Designing a nanobody against a Uma2 family endonuclease

The starting design is a 114-residue nanobody that sits against a Uma2 family endonuclease from Cyanophyceae, using all three CDR loops and some framework. None of these binders has been made or assayed; every structure and binding effect is a prediction.

Target (possibly a single domain): MVQVIQKTLTLDEFLQLPETKPASEYIDGQIIQKPIPQGKHSIVQSELVPAINIVVKQKKIARAFPELRCTFGGRSIVPDIAVFLWSKIPRDENGEVSNTFLIFPDWTIEILSPAQNQTKVTKNILHCLNYGTQFVVIVVLL

Starting nanobody: QVQLVESGGGLVQVGGSLRLSCVVSGSISDNYIIGWYRQAPGKRREMVADIARSGSSYYAGSVKGRFTISRDNAKKTSYLQMNNVKPEDTGVYYCRLASSREYWGQGTQVTVSS

Predicted structure:
Amino acid sequence: MVQVIQKTLTLDEFLQLPETKPASEYIDGQIIQKPIPQGKHSIVQSELVPAINIVVKQKKIARAFPELRCTFGGRSIVPDIAVFLWSKIPRDENGEVSNTFLIFPDWTIEILSPAQNQTKVTKNILHCLNYGTQFVVIVVLL
Amino acid sequence: QVQLVESGGGLVQVGGSLRLSCVVSGSISDNYIIGWYRQAPGKRREMVADIARSGSSYYAGSVKGRFTISRDNAKKTSYLQMNNVKPEDTGVYYCRLASSREYWGQGTQVTVSS
């Protein structure tokens, strides 16, 4: 059997690559591209973000972000929806929301379709919880 | 207003041990990630290890089994115990804290002599 030796990228090397569409994640030394969202997934994601923000943004409690890259614990993941408490939102030198999030979100929401790799989603959930994420909400599409 | 001060760097022989410390000063909630990065001459800065408040930790493959990260939340201090050091461990070691902002220390030099 011919064994192919593949170069694996470090996290830092992965982060220097151009972003892909759909986004790629860095998990356990592997680059895994997220599946292309289909109609039901897109509707739920696009409606949940503003629904959450209507409740929490006005009082500066928290903010929901769709498809936000979060890099922590040697991994770089892109939850379907990440929610950050207001005081935890990374800010740049101008006080604006940073483009780079190098910490775990306070909540995540994962929207599961039948085509998704459930093992990868479970690994992401456990990684978030282990690092300090308070809640993970799972929305299962049938 | 948050500052990180590293200490413990220096010269160490191959196979030896060294312990780095990083003290966090300033007002910050303790739900942060703290860790260590290193940069060798001519190379990019690379992650070495990090640790969450809970004690959950990650190690780069190149140091796993040889280095141990820990934190003392009461003292606001992170430690990197470097055992069985190799020439490729030579570099400047930076403490990093991630919260609502990213904070870096000034770096401490570790030199592994053969």

Numbering runs sequentially along each chain, not by an antibody scheme. In CDR1, N31 touches target F104, and I33 nestles among target F72, I103, F104 and Y131. CDR2 lies along the target's helical N130 and Y131 and its loop residues G73 and G74. CDR3 reaches target K88, R91 and L102. Each step mutates the best design so far and is compared with it.

1. Problem: What does S57→T do in CDR2? Solution: It is predicted to impair binding, so S57 stays. The serine grazes target Y131, while threonine makes no lasting contact. Neighbouring S56 loses its hold on target N130, and binder E46 ends up near the like-charged target D12. The branched side chain may unsettle the loop.

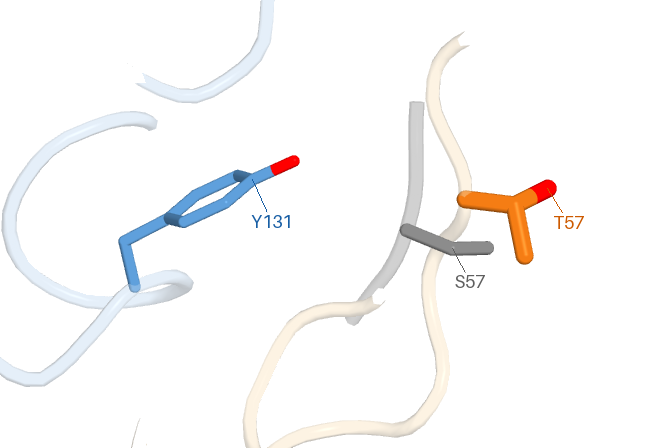
S57→T beside target Y131, with the old side chain gray, the new one orange and target residues blue, as in all the close-ups. Throughout, dashed lines are the polar contacts of just the one model drawn; the description keeps to bonds found in a majority of the models.

2. Problem: How does R96→Y, in CDR3, fare? Solution: Predicted binding improves, and Y96 is carried forward. Arginine leans on target L102, whereas tyrosine has no steady partner on the target. Binder A98 and E102 now meet that leucine, so the benefit probably comes indirectly, from how CDR3 settles.

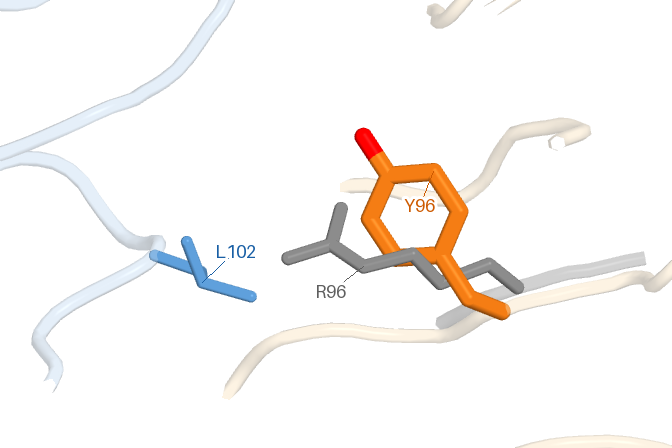
R96→Y with target L102.

3. Problem: What follows from D50→P in CDR2? Solution: The mutation is predicted to impair binding severely and is dropped. Aspartate hydrogen-bonds to target Y131 and the backbone of G73. Proline's side chain can form neither bond, and the nanobody docks differently, with P50 against target L9 and L17.

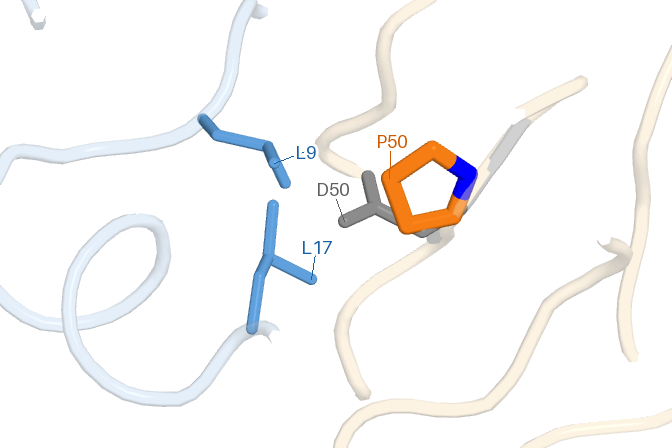
D50→P with target L9 and L17, the old binder laid onto the new pose.

4. Problem: What happens with Y58→D, also in CDR2? Solution: Modelled binding is greatly impaired, and Y58 remains. Tyrosine covers target G73 and G74, and its backbone bonds to target Y131. With aspartate, no reliable binding arrangement emerges. Glycines leave backbone exposed, a surface that plausibly suits a broad ring better than a small charged group.

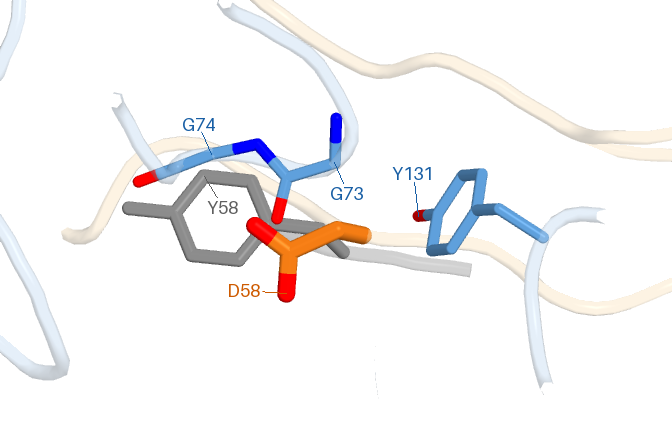
Y58→D with target G73, G74 and Y131.

5. Problem: In CDR1, what is the effect of I33→Y? Solution: It is predicted to impair binding, so isoleucine stays. Tyrosine keeps target F72, F104 and Y131 and adds a hydrogen bond to the backbone of target L102, but loses I103. Binder S54 and S56 also release the backbone of target N130. The larger ring may push CDR2 out of place.

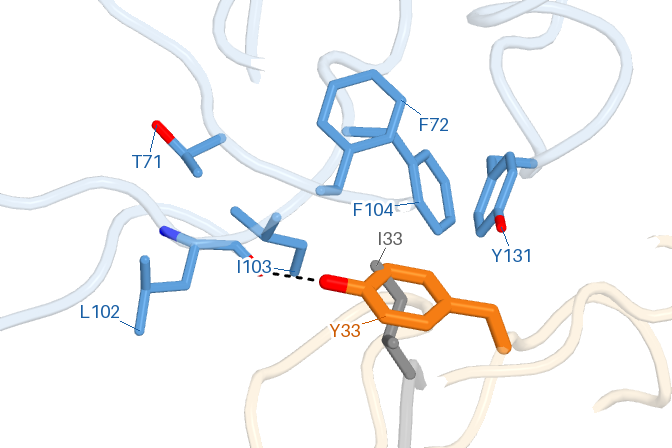
I33→Y among target T71, F72, L102, I103, F104 and Y131.

6. Problem: What comes of pairing S54→T with S56→G in CDR2? Solution: Together they are predicted to improve binding, and both are kept. T54 preserves the serine's hydrogen bond to the backbone of target N130. G56 gives up its predecessor's bond there and only brushes N130 and Y131, while framework contacts with target D12 and Q16 disappear. These losses do not explain the gain, and neither mutation can be credited alone.

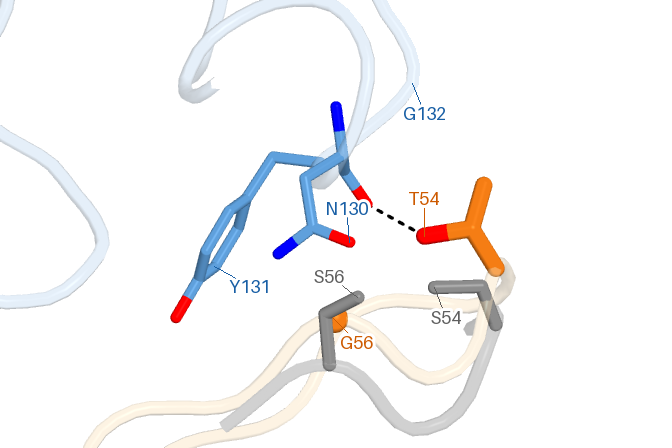
S54→T and S56→G with target N130, Y131 and G132.

7. Problem: How do N31→D in CDR1 and T54→I in CDR2 act together? Solution: Predicted binding is essentially unchanged, and neither is adopted. D31 still touches target F104 and gains a salt bridge to K88, but sits near the target's negative D106. I54 trades a hydrogen bond for nonpolar contact with target N130, Y131 and G132. Gains and costs may cancel.

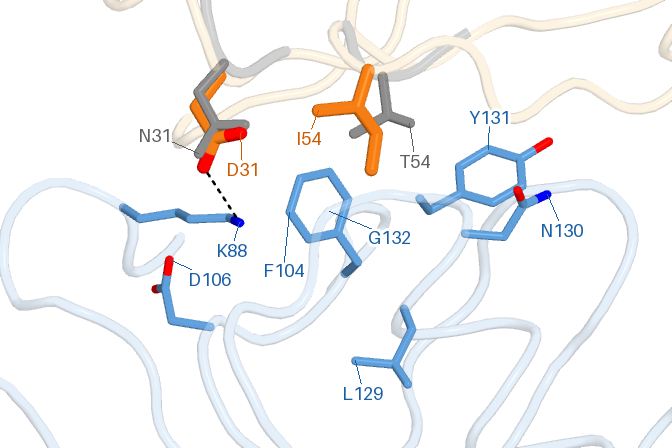
N31→D and T54→I with target K88, F104, D106 and L129 through G132.

8. Problem: What does I33→M do in CDR1? Solution: A large impairment of binding is predicted, and I33 is retained. Like tyrosine, methionine reaches target F72, F104 and Y131 but misses I103. Binder S100 also slips off target K88, although framework contacts return. Isoleucine's compact, branched shape seems to fit best, but the contacts hardly account for so large a drop.

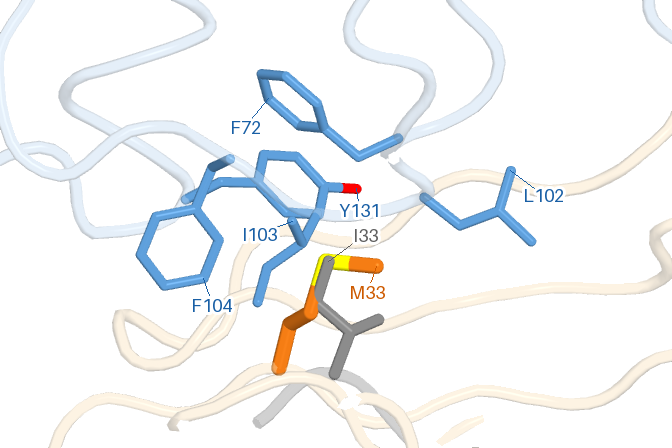
I33→M among target F72, L102, I103, F104 and Y131.

9. Problem: What about T54→E in CDR2 with R101→D in CDR3? Solution: The pair is predicted to impair binding sharply and is discarded. Beforehand, T54 bonds to the backbone of target N130 and R101 skims target R91; afterwards, the complex cannot be modelled with confidence. Glutamate cannot donate threonine's hydrogen bond, but isoleucine cannot either, so the added negative charge at either position may matter more.

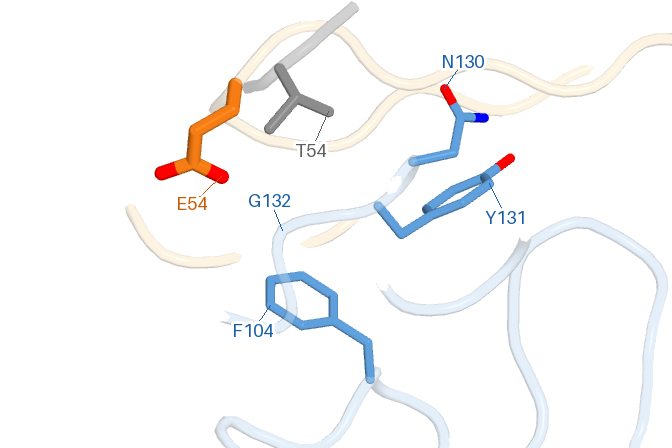
T54→E with target F104, N130, Y131 and G132.

10. Problem: How does S100→A, in CDR3, compare? Solution: It leaves predicted binding about the same, so serine stays. Alanine still rests against target K88, although the backbone-to-backbone hydrogen bond with target R91 is no longer seen. Neither that bond nor the hydroxyl appears essential.

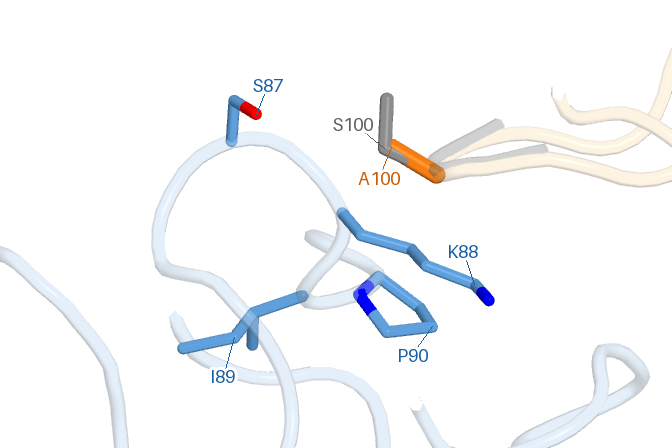
S100→A with target S87, K88, I89 and P90.

11. Problem: What results from A52→G in CDR2? Solution: This mutation is predicted to improve binding and joins the best design so far. Alanine presses against target Y131, which glycine only grazes. Binder D50 loses its bond to target G73, but N31 gains hydrogen bonds to target K88 and D106. Removing the methyl group may let the loops settle more favourably.

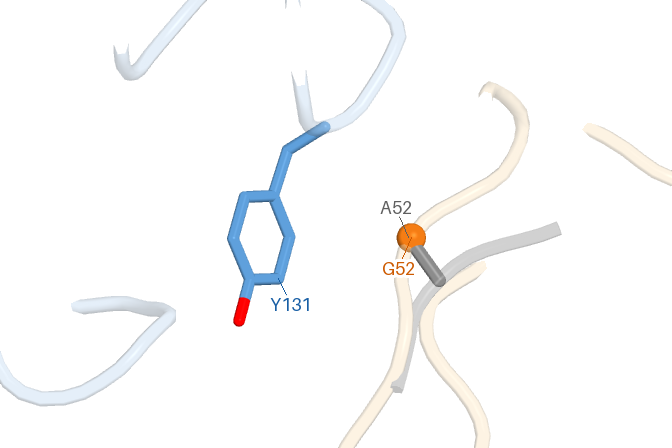
A52→G beside target Y131.

12. Problem: And G52→M, at the same position? Solution: Computed binding is heavily impaired, so glycine stays. Where G52 lies lightly against target Y131, methionine yields no dependable placement of the nanobody. Glycine outperforms both alanine and methionine, which suggests very little room here.

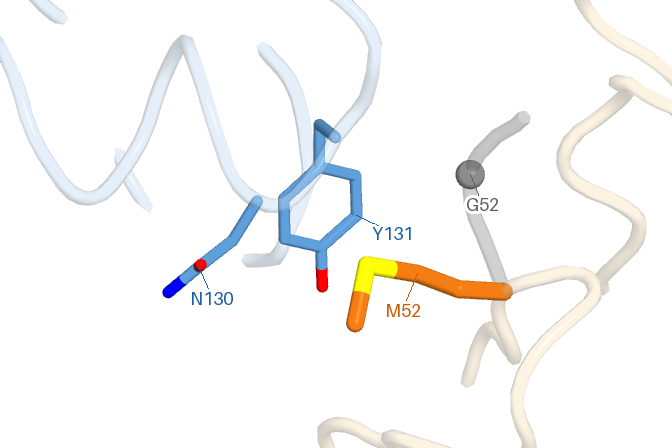
G52→M with target N130 and Y131.

13. Problem: What do R53→Y in CDR2 and E102→T in CDR3 do jointly? Solution: They are predicted to impair binding, and both are set aside. Y53 keeps the backbone bond with target Y131 but loses arginine's hydrogen bond and contact with target G132. Binder T102 lets go of target L102, and N31 loses its bonds to target K88 and D106. Either mutation could be responsible.

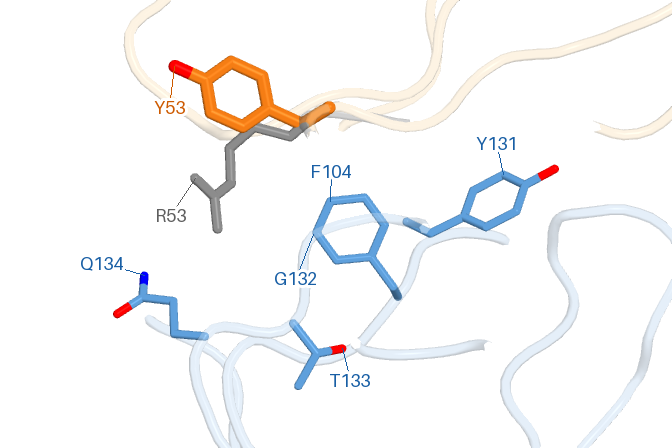
R53→Y with target F104, Y131, G132, T133 and Q134.

14. Problem: What is the effect of N31→L in CDR1? Solution: Binding is expected to be impaired, and N31 remains. Asparagine's amide, both donor and acceptor, bonds to target K88 and D106 while touching F104. Leucine holds none of them. Binder D30 and Y32 move against K88, and Y32 replaces I33 at target I103, apparently without making up the loss.

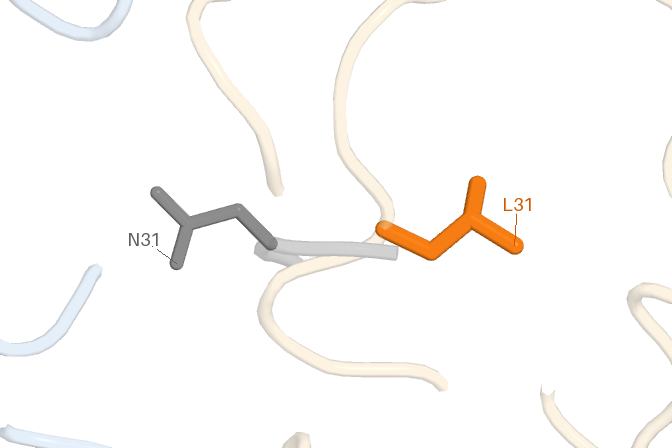
N31→L, with the old binder laid onto the new pose and no target residue close enough to draw.

15. Problem: How does the design respond to D50→A in CDR2? Solution: The prediction is severely impaired binding, so aspartate is kept. D50 touches and hydrogen-bonds to target Y131. Alanine has no side-chain acceptor, and no convincing docking is found, which suggests that this bond helps position the nanobody.

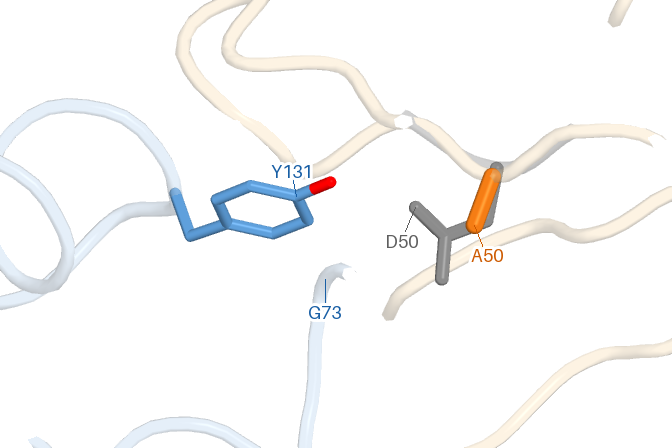
D50→A with target G73 and Y131, the variant laid onto the earlier design's pose.

16. Problem: What does D50→G do there? Solution: It too is predicted to impair binding greatly, and D50 stays. Glycine has no lasting target contact, and the nanobody shifts. Proline, alanine and glycine differ widely in flexibility but all lack the carboxylate, making its loss the likeliest common cause.

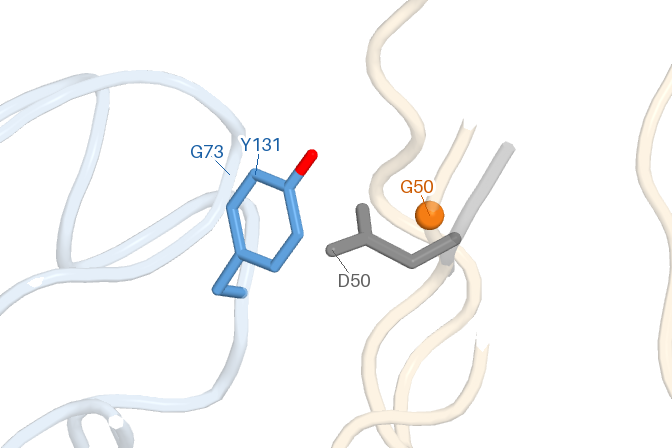
D50→G with target G73 and Y131.

The best design overall carries A52→G, S54→T, S56→G and R96→Y. It is predicted to bind far better than the start, with a confidently modelled interface. In it, T54 bonds to the backbones of target L129, N130 and G132, and G56 pairs backbone to backbone with N130.

Final nanobody: QVQLVESGGGLVQVGGSLRLSCVVSGSISDNYIIGWYRQAPGKRREMVADIGRTGGSYYAGSVKGRFTISRDNAKKTSYLQMNNVKPEDTGVYYCYLASSREYWGQGTQVTVSS

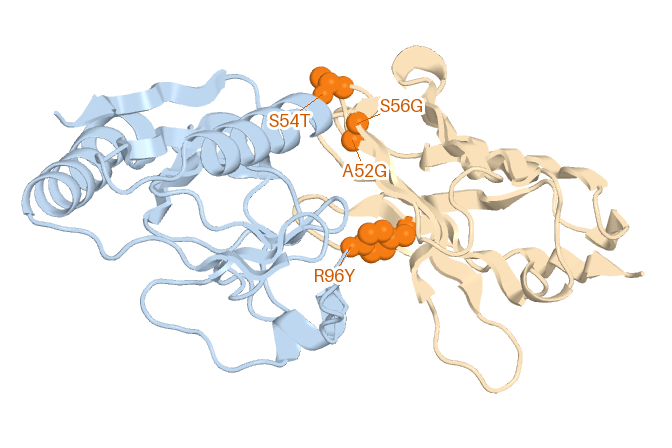
The whole final complex, with the target pale blue, the binder pale orange and side chains that differ from the start as orange spheres.

What does this target want from a binder? The predictions favor an interface built around target Y131, with aspartate at binder position 50 to bond to it and glycine at 52 to leave it room. They favor branched, nonpolar isoleucine at 33 for the target's hydrophobic patch, a tyrosine ring at 58 over the target's glycines, and a polar side chain such as asparagine at 31, by target K88 and D106. The pairing of T54 and G56 suits the target's backbone around N130, with R53 and S57 retained alongside. In CDR3, they favor Y96, with E102 against target L102, while position 100 accepts serine or alanine. They argue against removing the carboxylate at 50, adding bulk at 52, placing tyrosine or methionine at 33, leucine at 31 or aspartate at 58, and introducing acids at 54 and 101 together.